# Designing an antibody Fv against a Brevundimonas TIGR03067 domain-containing protein

Target sequence: MFASIIASVALALATPPNFQDASRDISAKHEQAPLAGRWTGVMGLGDTEHPINLWFDPDERAGRFQIIGLTSDRNPIQSVTRRGDIVTFTLPSNPVHEFRGTINGARLTGTVRIGGSSNRFSVQRVR

Starting Fv, with each chain numbered sequentially: VH: QVQLQQSGAELSKPGASVKMSCKASGYTFDSLTIHWIKQRPGQGLEWIGYIKSENDEIEYNQNFKDKATLTADKSSSTAYMELSSLTSEDSAVYYCARNNYLFQYWGQGTTLTVSS VL: DIQLTQSPSSLAVSAGDNVTMSCKSSQSLLEHWFNKYLLAWYQQKPGQSPKLLIYWASTRYSGVPDRFTGSGSGTDFTLTISRVQVEDLAIYYCHQSFEGHTFGGGTKLEIK

The predicted pose of the binder on its target:
């Protein structure tokens, strides 16, 4: 439920009964979920999944990427663009890795194209 | 499990067009990517292109850009390929395949025969 | 475009033999971040659709018997079938996914 009131006055928290069902709060305003910060999750690679970290800089135009166990944490994320909840970005690899995902709250999920193949990824914001 | 069911064999004349289908079942179709592959007898496999149903993204092998038209109907989980200006070179079996990362799921093939 | 050349075009062996077939690429298929070759092998039995056997040059797809072995690096790749069985009668295709999709011309395996 969403009221267009004045509502932006305060974020109220409630647990369910303890009320923490996302419901209440939030009143989510019309603001987009932030992209900046750290995200962690998995990326499909063939018929397996590998853990990954993403960091987007505060200006949301760049960042860094890590495939945990395979790469350092200093690999750049490039070409970050965002249109609404749709985020695209690339990794400077050969072939280029092209990410296209949707932010939904604290989750960012979508696909990554590596050459002629397509894989899925799913990450969640770290705090 | 994931299944791809293709439409039946086609017999056509030179100069005509034909439209064949590939229906996916077994999992959600919001992220369906369907590739099409041509196989002429004795000629091996040739990639035609793909369509993603979630955003209608399409890519063609350059050799098929003027020959094939890919479409999809998300509500019926069906991808289509139309071949135009048919010649005897278009006689082949046409497969659809799903690419979750590689071509792990294939349809049974649609045989097209173009005869004068 | 990346070309894949398979050899031999056909071969015939007795059940129980080991066979080896080659796939050569016109350029490297190495994906640098994962350090994987984007090369796969497919089996097509008579009257059937292709079936994925090997990906990343040497990784067997789930359910593929261990007598199928992929190897190679750079531009030169090999599929080896040990202790060939009658049901291995098929055409074997290599496939690259580094840039678009290309299949080799195939190697037809027959059992004497």
């Amino acid at each position: 439920m969403f009221a267009s009131i004045i509502a932006s006055v305060a974020l109220a928290l409630a647990t369910p009964p303890n009320f923490q069902d996302a419901s209440r709060d939030i009143s989510a305003k019309h603001e987009q979920a932030p992209l900046a910060g750290r995200w962690t999750g998995v990326m499909g690679l063939g018929d397996t999944e590998h853990p990954i970290n993403l960091w987007f800089d505060p200006d949301e135009r760049a960042g860094r990427f890590q495939i945990i166990g395979l790469t350092s944490d200093r690999n750049p994320i490039q070409s970050v663009t965002r249109r609404g909840d749709i985020v695209t970005f690339t990794l400077p690899s050969n072939p280029v890795h092209e990410f296209r995902g949707t932010i939904n709250g604290a989750r960012l999920t979508g696909t990554v194209r590596i050459g002629g193949s397509s894989n899925r990824f799913s990450v969640q914001r770290v705090r | 499990q994931v299944q791809l069911q293709q439409s039946g064999a086609e017999l056509s004349k030179p100069g005509a067009s034909v439209k064949m289908s590939c229906k996916a079942s077994g999992y959600t179709f919001d992220s369906l990517t369907i590739h099409w592959i041509k196989q002429r007898p004795g000629q091996g496999l040739e990639w035609i292109g793909y369509i993603k149903s979630e955003n209608d993204e399409i890519e063609y092998n350059q050799n098929f850009k003027d020959k094939a038209t890919l479409t999809a109907d998300k509500s019926s989980s069906t991808a289509y390929m139309e071949l135009s200006s048919l010649t005897s070179e278009d006689s082949a079996v046409y497969y659809c395949a799903r690419n979750n990362y590689l071509f792990q799921y294939w349809g049974q093939g649609t045989t097209l025969t173009v005869s004068s | 475009d990346i070309q894949l050349t398979q050899s031999p075009s056909s071969l015939a062996v007795s059940a129980g033999d080991n066979v080896t077939m080659s796939c050569k690429s016109s350029q490297s298929l190495l994906e640098h971040w994962f350090n994987k070759y984007l090369l796969a092998w497919y089996q097509q039995k008579p009257g059937q659709s292709p079936k994925l056997l090997i990906y990343w040059a040497s990784t067997r797809y789930s359910g593929v018997p261990d007598r199928f072995t992929g190897s190679g690096s750079g531009t030169d790749f090999t599929l080896t079938i040990s202790r060939v069985q009658v049901e291995d009668l098929a055409i074997y295709y290599c496939h690259q996914s580094f840039e678009g999709h290309t299949f080799g011309g195939g190697t037809k395996l027959e059992i004497k």

All structures and rankings here come from computed predictions, not from measurements.

## Contacts around target Arg113, Asp47 and Leu45

What happens with heavy Tyr50Trp, light Leu38Val and light Tyr61Phe? Tyr50 hydrogen-bonds to target Arg113, Leu38 rests on Pro95, and Tyr61 grazes Asp47.

Prediction: The variant ranks far below the starting design and has no reliable pose. Losing the Tyr50 hydroxyl may contribute, but the three effects cannot be separated.

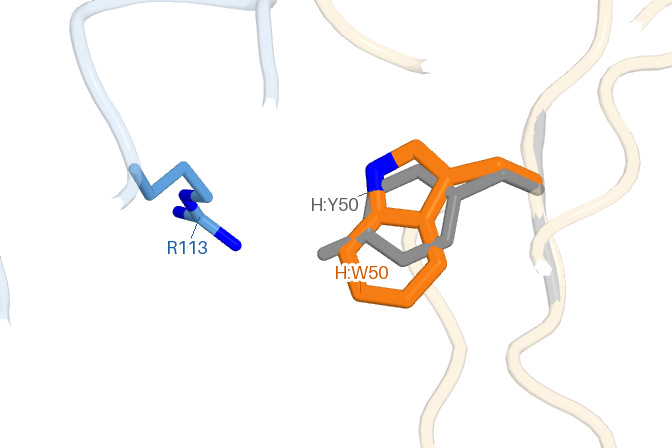
Heavy Tyr50Trp near target Arg113, overlaid on the earlier pose, with the old side chain gray, the new one orange and target residues blue. These views use one predicted model apiece and draw its polar contacts as dashes; a bond that most other predictions lack is treated as absent in the text.

What does light Tyr61Ala do alone, given the ring's faint contact with target Asp47?

Prediction: The rank is essentially unchanged, and the starting design remains the running best. Ala61 makes no lasting contact, light Tyr55 stops packing on Asp47, and heavy Tyr101 loses its backbone bond to Ser118. The Tyr61 ring appears dispensable.

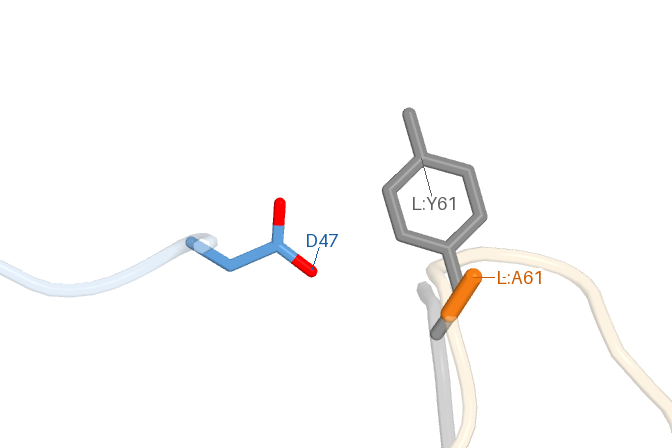
Light Tyr61Ala near target Asp47.

How do light Leu30Gly, Phe34Tyr and Phe98Ala fare together? Leu30 brushes target Asn94, and Phe98 lies against Asn94 and Pro95. Phe34 sits among Met43, Leu45, Ile67, Leu70, His97 and Ile114.

Prediction: Predicted affinity decreases sharply, and the pose becomes uncertain. A hydroxyl may suit the largely hydrophobic pocket poorly, while alanine removes a ring from Pro95.

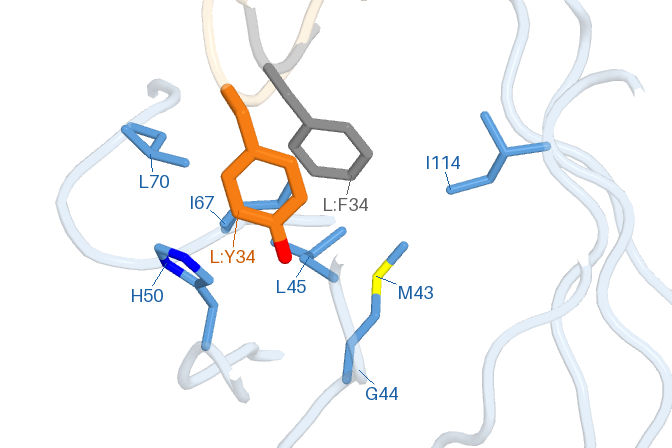
Light Phe34Tyr, overlaid on the earlier pose, among target Met43, Leu45, His50, Ile67, Leu70 and Ile114.

What follows from heavy Tyr50Asn, heavy Asn100Trp and light Phe34His? Tyr50 bonds to target Arg113, Asn100 skims Ser118 and Asn119, and Phe34 occupies the Leu45 pocket.

Prediction: This variant ranks much lower, without a dependable binding mode. Asparagine may fall short of Arg113, tryptophan may crowd its neighbors, and histidine is more polar than phenylalanine.

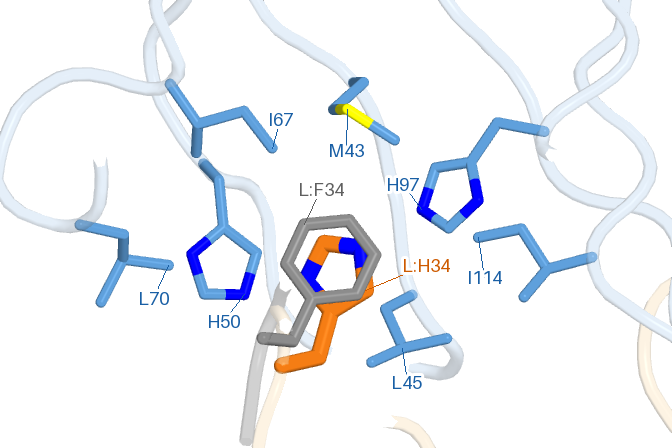
Light Phe34His among target Met43, Leu45, His50, Ile67, Leu70, His97 and Ile114.

What about light Phe34Leu with light Phe98Tyr? The original rings contact the target's Leu45 pocket and its Asn94–Pro95 loop, respectively.

Prediction: A large decrease in predicted affinity leaves no trustworthy pose. Leucine keeps the hydrophobic character, so ring shape may matter at 34, although the added hydroxyl at 98 could also be responsible.

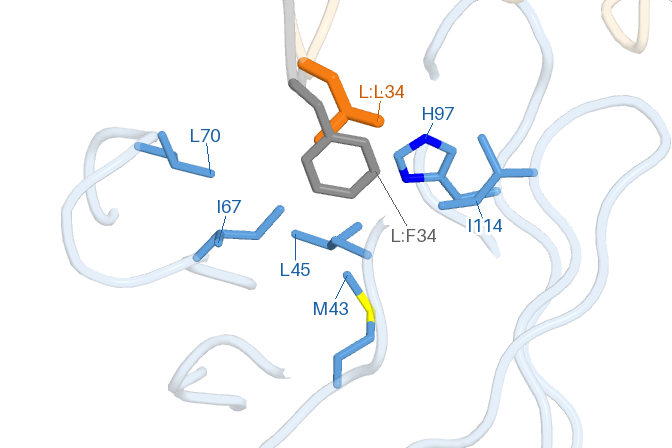
Light Phe34Leu among target Met43, Leu45, Ile67, Leu70, His97 and Ile114.

## Heavy CDR-H2 and the neighboring loops

What is the effect of heavy Asn55Phe, where asparagine only grazes target Arg100?

Prediction: Predicted affinity increases greatly, making this the running best. Phe55 packs against Arg100 and Gly101, probably because a flat ring fits over arginine's long side chain and the backbone exposed at glycine. Heavy Glu54 gains a salt bridge to Arg120, and light Glu31 and His32 gain hydrogen bonds to Ser93 and Asn94. Heavy Asn99 loses its Gly116 bond, and packing on Asp47 loosens.

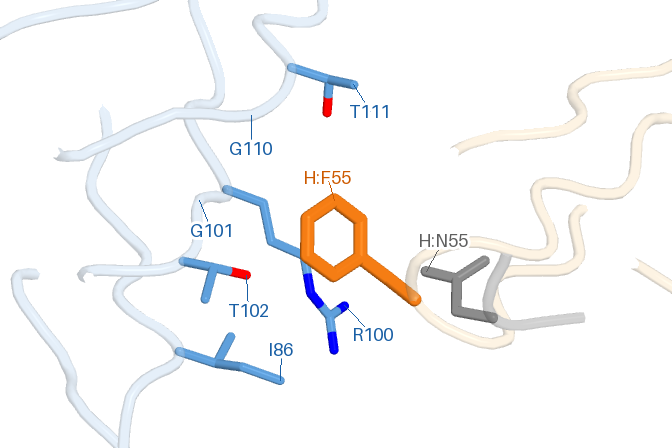
Heavy Asn55Phe near target Ile86, Arg100, Gly101 and Thr111.

With Phe55 in place, how do heavy Tyr50Arg, heavy Asn100Leu and light Phe34Leu perform? The original residues bond to target Arg113, brush Ser118 and Asn119, and fill the Leu45 pocket, respectively.

Prediction: The variant falls far below the running best and cannot be placed reliably. Arg50 would bring positive charge beside Arg113, and the pocket again loses its ring.

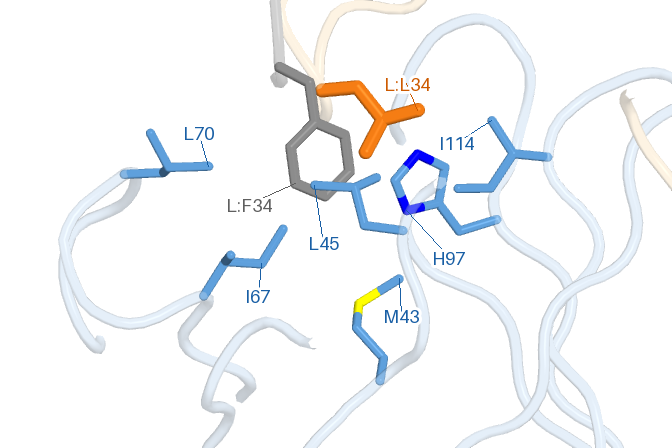
Light Phe34Leu, overlaid on the earlier pose, among target Met43, Leu45, Ile67, Leu70, His97 and Ile114.

What results from heavy Asn99Trp and light Ser97Gly? Asn99 now has no persistent target contact, while Ser97 bonds backbone to backbone with target Gly116 and also hydrogen-bonds to Ser117.

Prediction: Modelled affinity decreases steeply, and no convincing pose emerges. Tryptophan may be too bulky, or flexible glycine may loosen the backbone pairing.

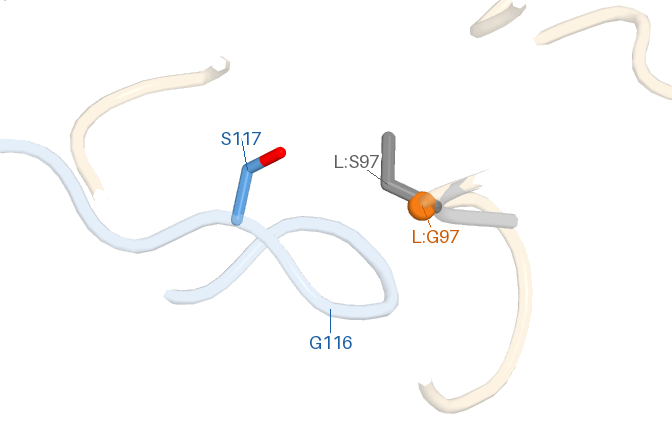
Light Ser97Gly, overlaid on the earlier pose, near target Gly116 and Ser117.

How do heavy Leu102Asp, light Leu38His and light Phe98Gln compare? Leu102 makes no regular target contact, Leu38 and Phe98 both lie against target Pro95, and Phe98 also meets Asn94.

Prediction: The variant ranks lower. In an altered pose, His38 and Gln98 hydrogen-bond to Asn94, while Asp102 stays unengaged. These polar bonds may be a poor trade for nonpolar packing on proline.

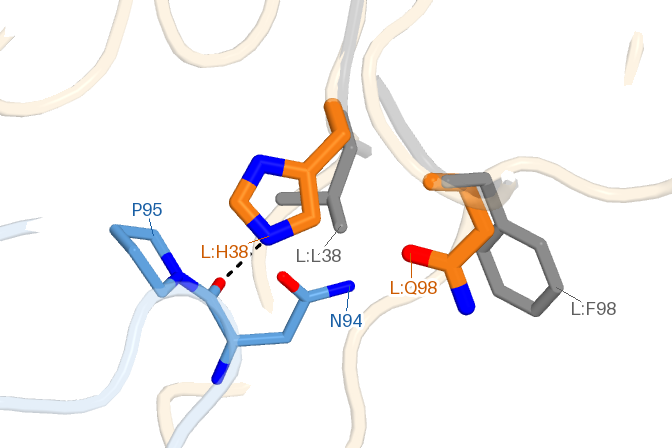
Light Phe98Gln and Leu38His near target Asn94 and Pro95, with the old binder overlaid on the new pose.

What does heavy Phe55Pro do to the ring's site on target Arg100 and Gly101?

Prediction: Predicted affinity decreases substantially. Pro55 touches Ile86 and Arg100 but misses Gly101. Heavy Asp30 takes over the Arg120 salt bridge from Glu54, and light Glu31 loses its Ser93 bond. Proline likely covers less surface and constrains the loop.

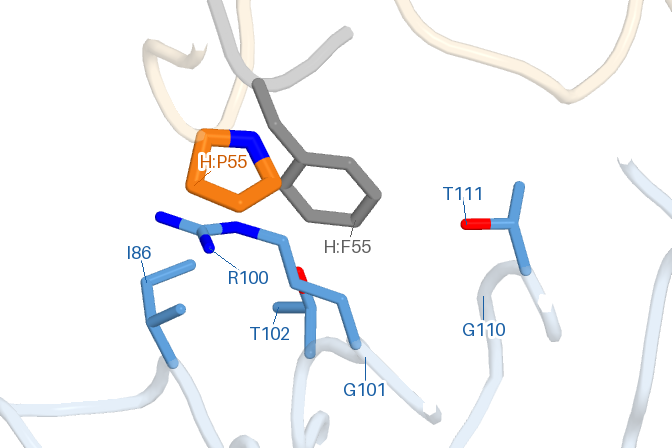
Heavy Phe55Pro near target Ile86, Arg100, Gly101 and Thr111.

## Around target Pro95 and the Ile114–Asn119 segment

Where do heavy Tyr101Glu and light Leu30Pro leave the design? Tyr101 packs against target Gly46, Ser117 and Asn119, its backbone bonding to Ser117. Leu30 brushes Asn94.

Prediction: It ranks much lower. The pose shifts, with Pro30 packing on Asn94 and Glu101 only skimming Leu45 and Ile114. Losing the broad aromatic contact is a plausible cause, though proline may also distort its loop.

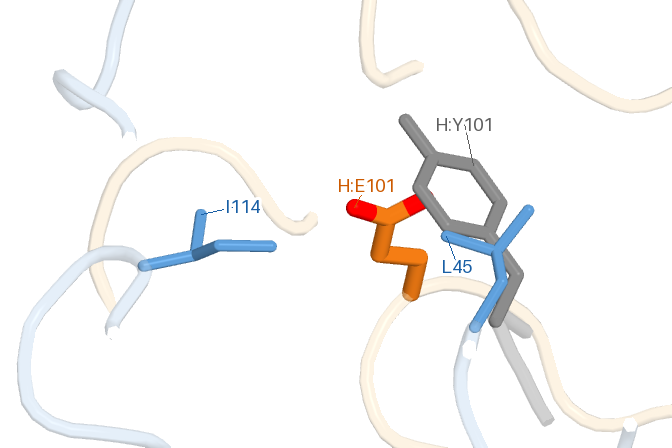
Heavy Tyr101Glu near target Leu45 and Ile114, with the old binder overlaid on the new pose.

What comes of light Leu38Met and light Gly100Asn? Leu38 rests on target Pro95, and Gly100 grazes Gly116.

Prediction: Predicted affinity increases, and both replacements enter the running best. Met38 keeps Pro95 and reaches Ile114, Asn100 lightly touches Gly115 and Gly116, and heavy Phe55 adds Ile86. Methionine's longer, flexible nonpolar chain may explain the gain, but it is not tested alone.

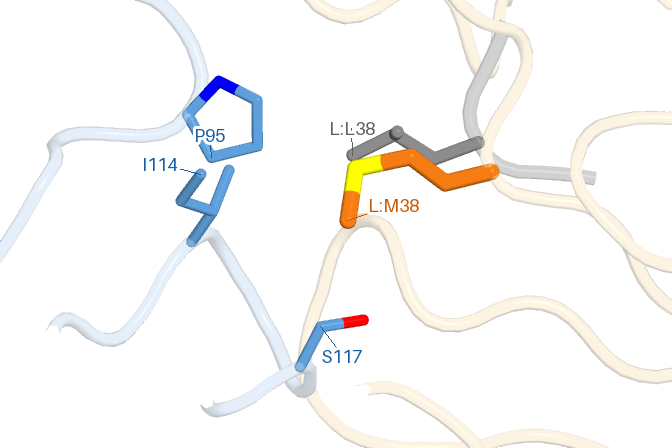
Light Leu38Met near target Pro95, Ile114 and Ser117.

## Around the target's arginines and the light-chain contacts

How does heavy Tyr50Gly combine with light Phe34Ile? Tyr50 still bonds to target Arg113, and Phe34's pocket contacts now include His50.

Prediction: The rank drops a long way, and the pose is unresolved. Glycine removes the Arg113 bond, and branched isoleucine may fit the pocket less well than a flat ring.

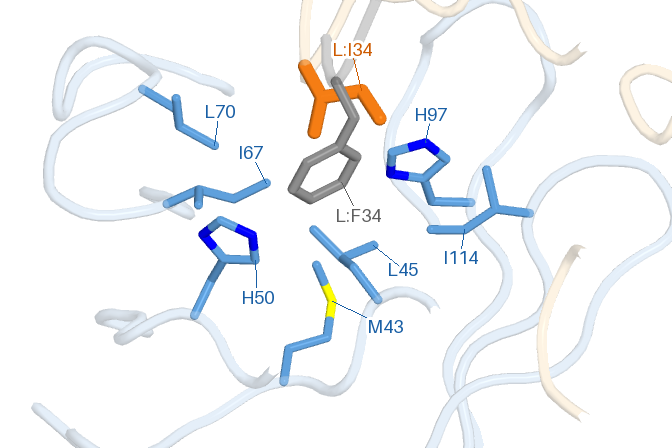
Light Phe34Ile among target Met43, Leu45, His50, Ile67, Leu70, His97 and Ile114.

What happens with heavy Ser31Gly, Thr33Asp and Lys52Leu? Ser31 and Thr33 lack stable target contacts, and Lys52 just reaches target Thr111.

Prediction: The variant ranks higher and becomes the running best. Asp33 forms a salt bridge with Arg113 and a hydrogen bond with Ser118. The Gly31 backbone bonds to Arg120, which heavy Leu32 now packs against, and Leu52 rests on Thr111. Heavy Glu59 loses its Arg113 bridge, and Tyr101 its Asp47 bond. Adding an acid and removing a lysine probably suits this arginine-rich face, though individual contributions are unknown.

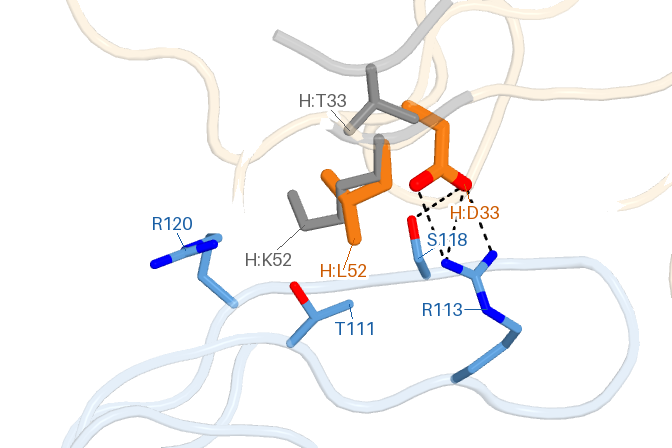
Heavy Lys52Leu and Thr33Asp near target Thr111, Arg113, Ser118 and Arg120.

How do heavy Leu32Tyr, light His32Thr and light Tyr61Leu fare? Leu32 lies against target Arg120, His32 bonds backbone to backbone with Asn94, and Tyr61 has no lasting contact.

Prediction: Computed affinity increases, and all three replacements are kept. Tyr32 stays on Arg120, Thr32 adds a hydrogen bond to the Asn94 backbone, and Leu61 packs on Asp47. Light Tyr55 gains contacts with Gly46 and Asp47, while heavy Leu52, Asn99 and Tyr101 each lose a contact. Threonine's short reach to the backbone may help, but no replacement is isolated.

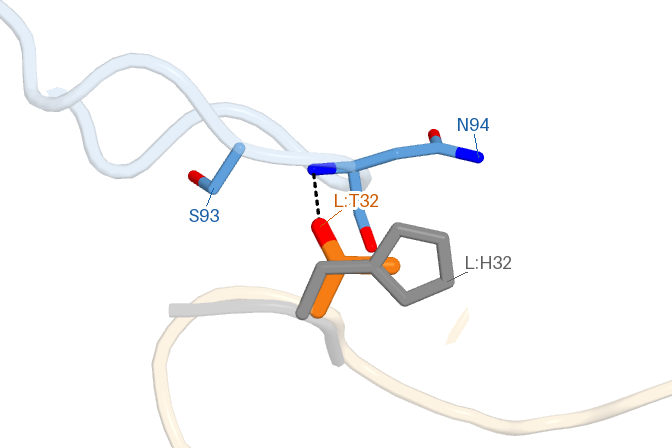
Light His32Thr near target Ser93 and Asn94, with the old binder overlaid on the new pose.

## What the target wants from a binder

That variant is the overall best, ranking far above the start with a confidently modelled interface. It carries heavy Ser31Gly, Leu32Tyr, Thr33Asp, Lys52Leu and Asn55Phe, and light His32Thr, Leu38Met, Tyr61Leu and Gly100Asn.

Final sequence: VH: QVQLQQSGAELSKPGASVKMSCKASGYTFDGYDIHWIKQRPGQGLEWIGYILSEFDEIEYNQNFKDKATLTADKSSSTAYMELSSLTSEDSAVYYCARNNYLFQYWGQGTTLTVSS VL: DIQLTQSPSSLAVSAGDNVTMSCKSSQSLLETWFNKYMLAWYQQKPGQSPKLLIYWASTRLSGVPDRFTGSGSGTDFTLTISRVQVEDLAIYYCHQSFENHTFGGGTKLEIK

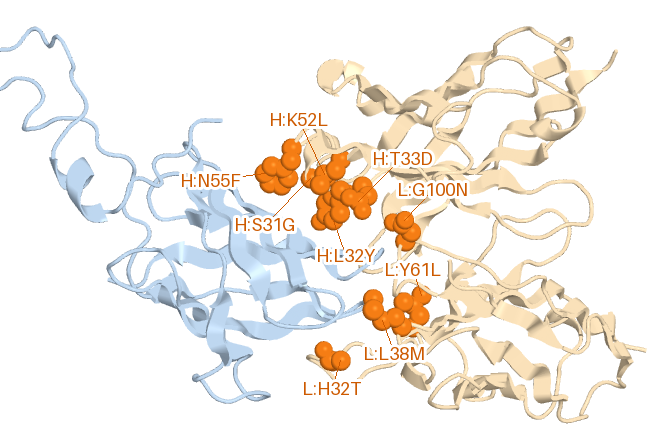
The final complex, with the target pale blue, the binder pale orange and side chains that differ from the start as orange spheres.

On the heavy chain, the predictions favor acids and aromatic rings facing the target's arginines. Asp33, Glu54 and Glu57 supply salt bridges, Tyr50 meets Arg113, and Tyr32 meets Arg120. Phe55, on Arg100 and Gly101, has the clearest support, since it is tested alone.

On the light chain, they favor Trp33 and Phe34 on the hydrophobic patch around target Ile67, and nonpolar Met38 and Phe98 on Pro95. Backbone hydrogen bonds tie light Thr32 to Asn94, light Ser97 to Gly116, and heavy Tyr101 to Ser118. Light Tyr55 engages Asp47, while light 61 needs no ring.

The predictions discourage proline at heavy 55 and, less conclusively, polar replacements over Pro95 or loss of the heavy Tyr101 ring. Every variant replacing heavy Tyr50 or light Phe34 ranks far lower, so both are best retained, although neither is changed on its own.